The binder covers a mostly helical surface of a class II cytochrome c from Ectothiorhodospiraceae. An arginine-rich helix and the tail that follows it form much of this site, and the end of another helix, with its adjoining loop, supplies the rest.

The target's sequence is: MKTTARALIAGLALTLAAGTAWAVEADDAIEYRKAVFQVFKWNMGPMGAMAQGDRPFDREVLAKHAEQMARTADLPWQGYVDGSDLGDTASKPEVWTNRARFDELARNFEAQAARLLEVVNSDAGEREIRMEIGRLGQACRTCHDDFRISRR

The starting design, a 90-residue minibinder, is: DTLLEQLERAETFLERWEIIKKMYVEMLEKIEALKRENPGDDDVDKLLNDIIMLGIFPKFDDPKEFDDEDSDMIVDAARSTSKKLQRLLQ

Predicted complex (target, then binder):
Amino acid sequence: MKTTARALIAGLALTLAAGTAWAVEADDAIEYRKAVFQVFKWNMGPMGAMAQGDRPFDREVLAKHAEQMARTADLPWQGYVDGSDLGDTASKPEVWTNRARFDELARNFEAQAARLLEVVNSDAGEREIRMEIGRLGQACRTCHDDFRISRR
Amino acid sequence: DTLLEQLERAETFLERWEIIKKMYVEMLEKIEALKRENPGDDDVDKLLNDIIMLGIFPKFDDPKEFDDEDSDMIVDAARSTSKKLQRLLQ
């Protein structure tokens, strides 16, 4: 009787813990990657504006944004846990079903962020820096095209 | 015919480049109108950002400066961005 009751309690607790962990982890993972993408938006906006000529080209300010981008570029991917394709997310199921392609685009984004920082810290001119900002912007777009749900 | 249709028919990157410059101006005008009408719409904001990032290339560069990889990237960006804008305008 006591041994059977312990087994039932342990089995129930394990089931509840597993279910709870998955639900909490998935919701937290979605909010985590959304937050990281806000950091990207915060840094991409000013860099894009300078590259466009909508703001004066300020190399020191740009270098700070490029450093923030490079330092955070690898952060979102750990937030794409199993089961986090459900809920308040814009991620397509293809993130999980075509993971090799998703990971390829993620590494390209990281490489472009690192390249931009390298070029900004070199003796490169404005044209070369603008070109690297453009390449980084296209890395963002390419991932969104393949892996982000459009509401329309 | 539309600028997107002209882009698809063009045979060289130099021809595509001249079309992309016109596409950028047209898309920027239309997306700015959509943003005024739809403040805070995430799809509109994302597309505005794509148009801005596309605009870096034709605004400040010479098409003879691009290798084939960059040329292909620029054409792909113009095509994708134009198609997304057409869908939002429907």

All structures and outcomes here are computed rather than measured, with each substitution's effect inferred from a predicted interface. Each trial changes one binder residue in the baseline, the best design so far.

The first trial, D76Q, alters an aspartate in the binder's fourth helix that forms a salt bridge with target R141. Does the variant gain or lose affinity? It is predicted to lose a great deal, and D76 stays. The glutamine finds no steady partner. Binder T81 picks up a hydrogen bond to R141, but this seems a poor replacement for a pair of opposite charges.

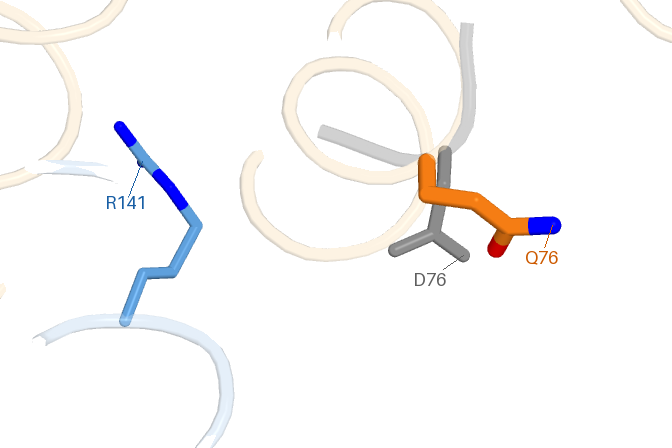
D76Q beside target R141, with the old side chain gray, the new one orange and target residues blue. Dashes in these pictures mark polar contacts in a single prediction; a bond that most other predictions lack is treated as absent in the text.

Farther along that helix, R87 hydrogen-bonds to the backbone of target R152. Is R87Y a help, a hindrance or neither? A hindrance, by the prediction, so it is dropped. Tyrosine makes no lasting contact, perhaps because its rigid ring cannot reach the target's tail as a flexible arginine can.

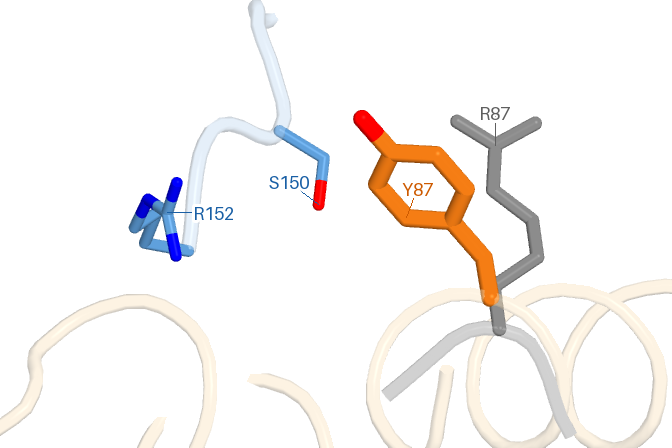
R87Y with target S150 and R152.

In the binder's third helix, I52 rests against target Q52 and hydrogen-bonds to it through its own backbone. Is the I52K variant a stronger binder than the baseline? Yes, it is predicted to be stronger, and it becomes the baseline. Lysine makes the same contacts, so they do not explain the gain. Longer-range attraction to target D54 is one possibility.

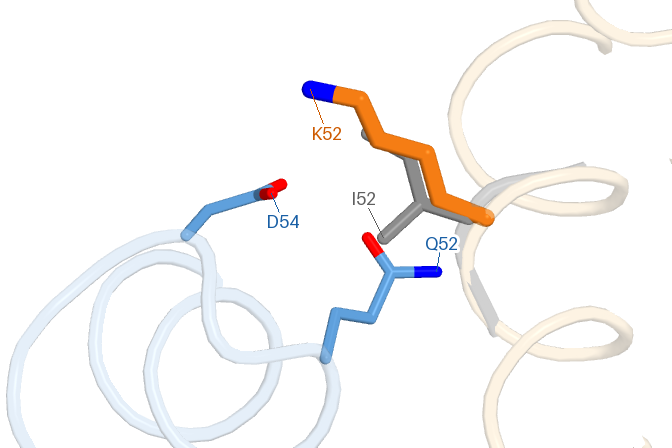
I52K with target Q52 and D54.

M73D replaces a fourth-helix methionine that lies against target R135 and Q138. Which binds more tightly, the variant or the baseline? The baseline, by a wide computed margin. The variant cannot be placed on the target with confidence. An acid beside an arginine sounds attractive, but this position probably needs methionine's long nonpolar chain, and burying a charge is costly.

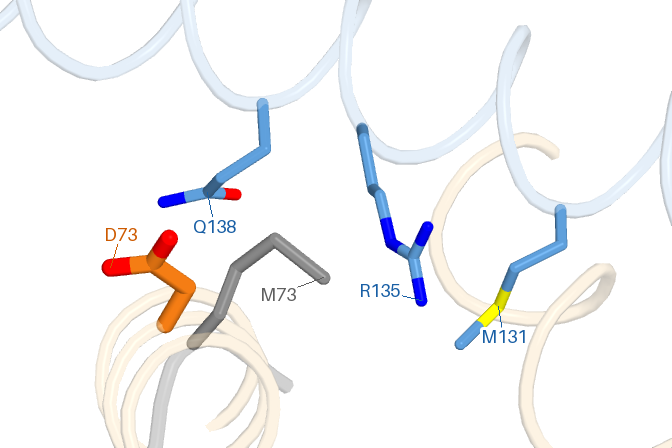
M73D with target M131, R135 and Q138.

E65, in the loop between the binder's third and fourth helices, forms a salt bridge with target R127 in the current baseline. Does E65Y raise or lower affinity? It lowers predicted affinity and is set aside. The tyrosine only grazes target R135, apparently too little to repay the lost charge pair.

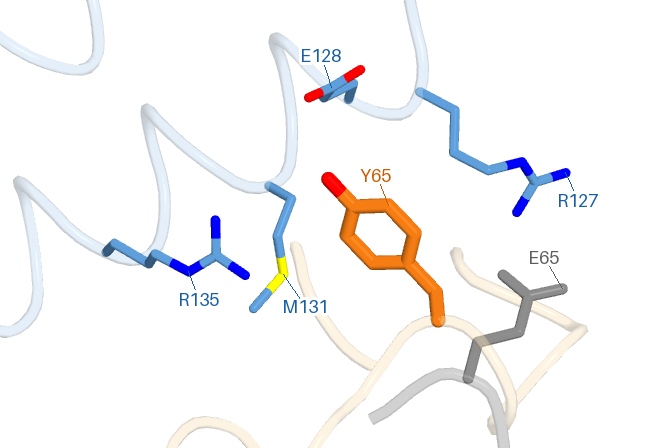
E65Y with target R127, E128, M131 and R135.

K59A shortens a third-helix lysine that leans on target Q52 and hydrogen-bonds to its backbone. Does that help or hinder binding? In the model it hinders greatly, so K59 stays. Alanine still touches Q52 and gains a backbone hydrogen bond to target R130, but the lysine's bond is gone. Elsewhere, target R141 trades its bonds with binder D76 and S80 for bonds with D50 and T81, and binder F57 leaves target Q138. The lysine may therefore help align the whole interface.

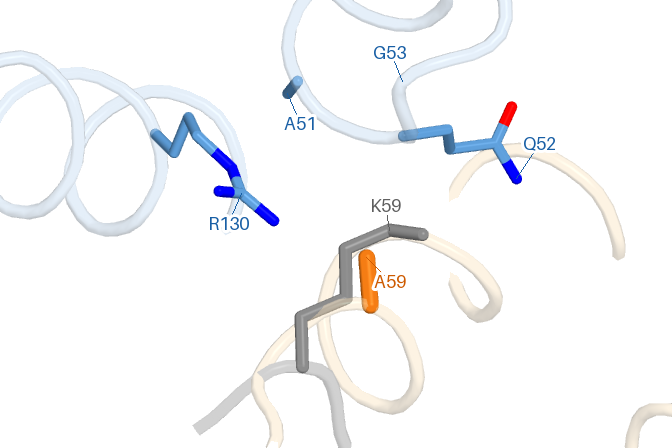
K59A with target A51, Q52, G53 and R130.

D50, also in the third helix, sits against target R141 and close to the like charge of target D145. Does D50V make a stronger binder? No, a far weaker one by prediction, and D50 is kept. No reliable bound arrangement emerges, so the reason is uncertain. Attraction to R141 may outweigh repulsion from D145, and valine's branched side chain is also a mediocre fit for a helix.

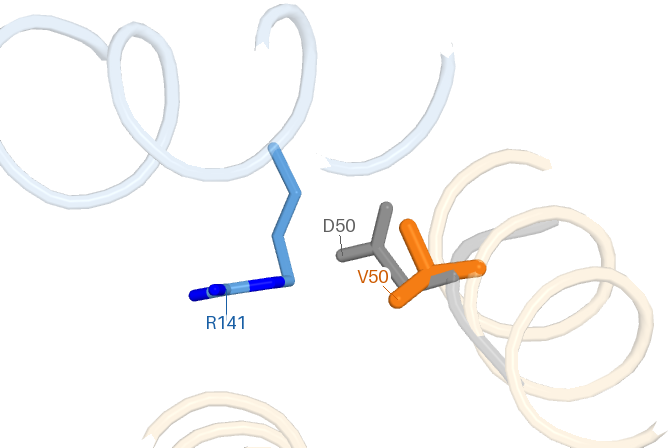
D50V with target R141, the variant laid onto the earlier design's pose.

The binder's loop residue F66 nestles against target M131. Between F66M and the baseline, which holds the target more tightly? The baseline is expected to, and it stands. The new methionine has no steady contact, and binder F60 shifts from target R127 and M131 to Q52, while binder D61 gains a salt bridge with R127. A broad ring seems to cover M131 better than a flexible chain does.

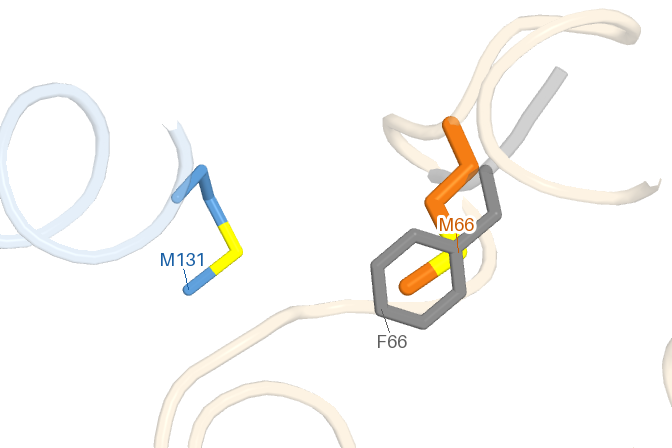
F66M with target M131.

K46D reverses the charge of a third-helix residue lying against target R148. Is affinity gained or lost? Gained, in the prediction, and the substitution joins I52K in the baseline. Aspartate keeps the contact with R148 and adds a salt bridge to it. The likely benefit is that two neighboring positive charges have become an attracting pair.

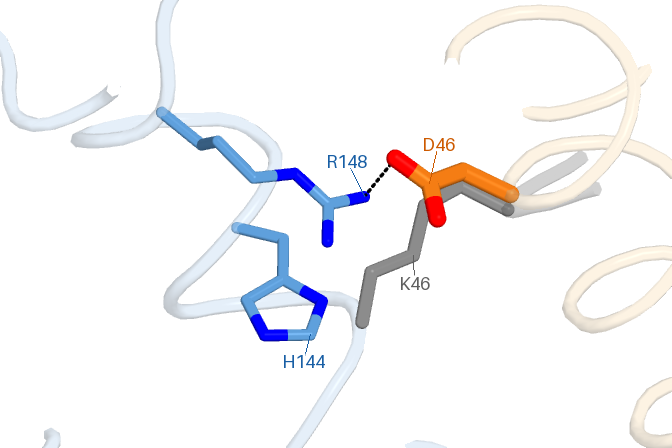
K46D with target H144 and R148.

In the fourth helix, K84 forms a salt bridge with target D145. What is your verdict on K84R: help, hindrance or neither? Neither, really, as predicted binding is about the same, and lysine stays. Arginine preserves the bridge but comes near the positive target R148, which binder D46 no longer lies against. Either basic side chain appears able to serve D145.

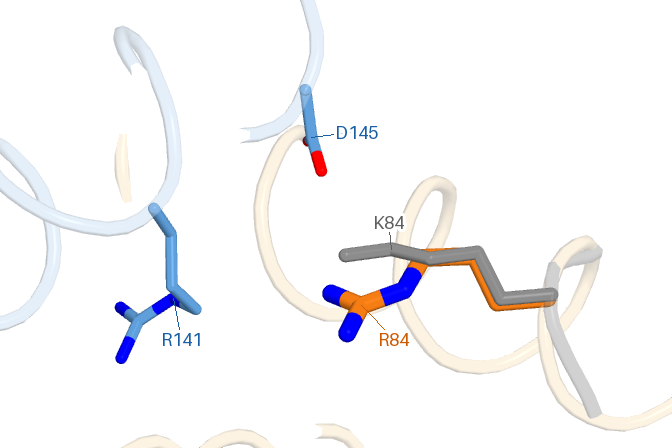
K84R with target R141 and D145.

I56, in the third helix, is tucked against target A51, Q52 and I133. Is the I56N variant stronger than the baseline? No, it is modelled as far weaker and is discarded. Asparagine merely brushes A51 and Q52 and loses I133. A new salt bridge between binder K52 and target D54 does not rescue it, which suggests that this patch needs a nonpolar side chain.

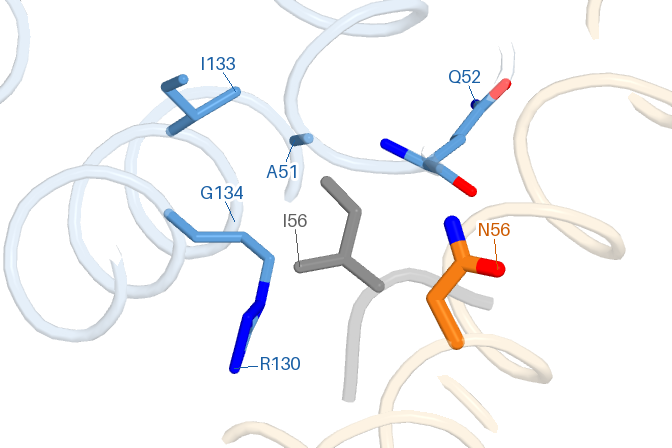
I56N with target A51, Q52, R130, I133 and G134.

A77F enlarges a fourth-helix alanine that only skims target Q138 and R141. Which is the tighter binder, variant or baseline? The prediction strongly favors the baseline, so A77 remains. The ring does press against target G137, Q138 and R141, and binder K52 and I56 gain contacts too. However, binder F57 loses its packing with target Q138, as does binder D46 with target R148. The added bulk probably disturbs an already close fit.

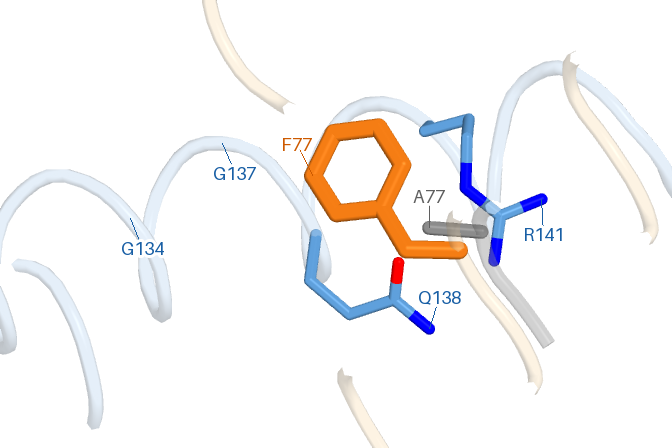
A77F with target G134, G137, Q138 and R141.

K52Q changes the binder lysine whose backbone hydrogen-bonds to target Q52. Does affinity rise or fall? Computed affinity falls, and lysine is retained. Glutamine keeps the hydrogen bond and rests against the same target residue, while packing shifts around binder D43, M53, I56 and F60. Since lysine outperforms both isoleucine and glutamine, its advantage plausibly comes from a positive charge near target D54.

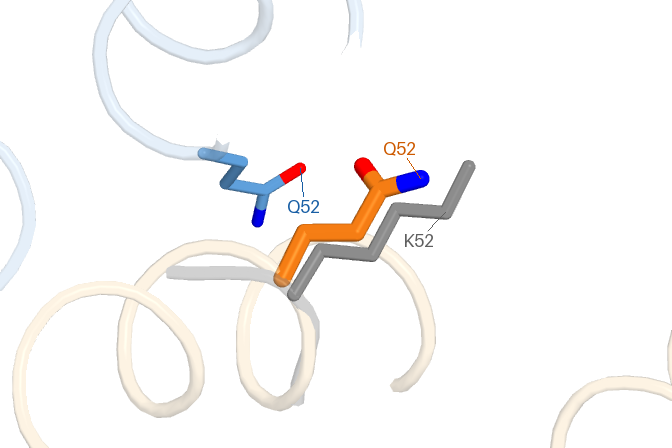
Binder substitution K52Q with the target's Q52.

D61G removes the side chain of a binder loop aspartate that scarcely reaches target R127. Is it a help, a hindrance or neither? A predicted help, and it enters the baseline. Glycine itself only grazes target M131. Binder K52 exchanges its backbone bond to target Q52 for packing there and a salt bridge with target D54, and binder I56 gains target R130, while binder D46 and F60 lose some packing. Glycine's flexibility may let the neighboring helix settle more favorably.

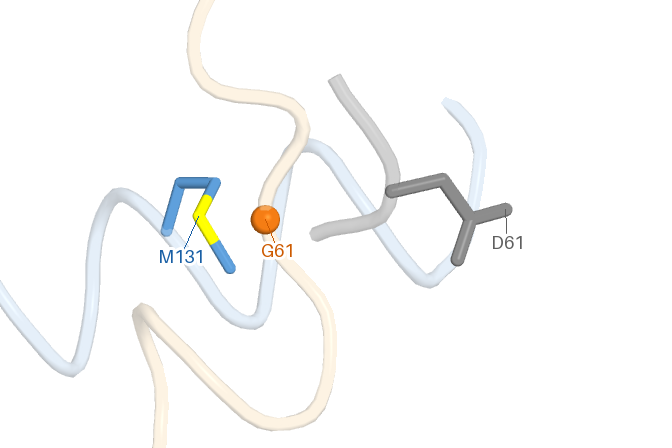
D61G with target M131, the old binder laid onto the new pose.

F60, at the end of the third helix, lies against target Q52 and R130. Is F60Y stronger than the baseline? No, the two are predicted to be about equivalent, and F60 stays. Tyrosine keeps both contacts, and binder F57 gains one with target R135. The ring appears to do the work, with the hydroxyl adding little.

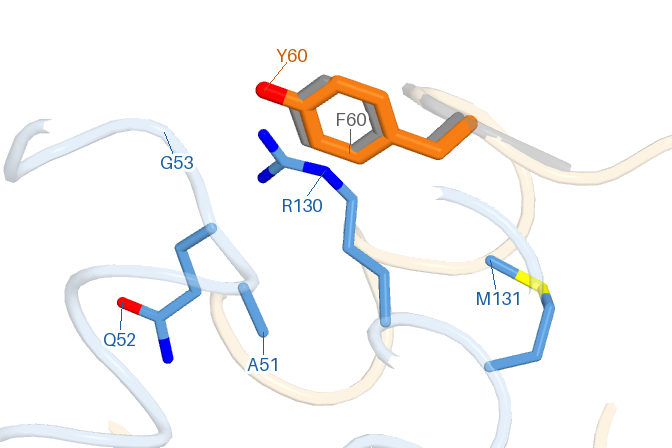
F60Y with target A51, Q52, G53, R130 and M131.

The best design of the series carries K46D, I52K and D61G. Its interface is modelled with confidence, and it is predicted to bind far better than the start.

Its sequence is: DTLLEQLERAETFLERWEIIKKMYVEMLEKIEALKRENPGDDDVDDLLNDIKMLGIFPKFGDPKEFDDEDSDMIVDAARSTSKKLQRLLQ

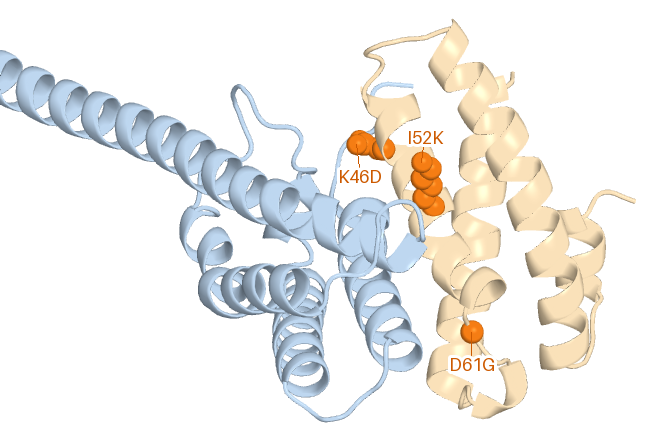
The final complex, with the target pale blue, the binder pale orange and the side chains that differ from the start as orange spheres.

Against this target, the predictions favor a binder that meets arginines with acids. Binder D46 pairs with target R148, E65 with R127 and D76 with R141, and binder D50 is worth keeping beside R141 as well. Binder D41, D42 and D70 form further salt bridges, though no trial tests them. Positive side chains suit particular binder positions: lysine at 52 near target D54, lysine at 59 for the backbone of target Q52, and lysine or arginine at 84 for target D145. Arginine is also preferred to tyrosine at 87.

Among these charges, the predictions favor substantial nonpolar side chains at binder I56, M73 and F66, with either phenylalanine or tyrosine at 60, a small residue at 77 and glycine at 61. They argue against giving up the salt bridges at 65 and 76, putting short polar residues in the nonpolar positions, and adding bulk where the two proteins already lie close together.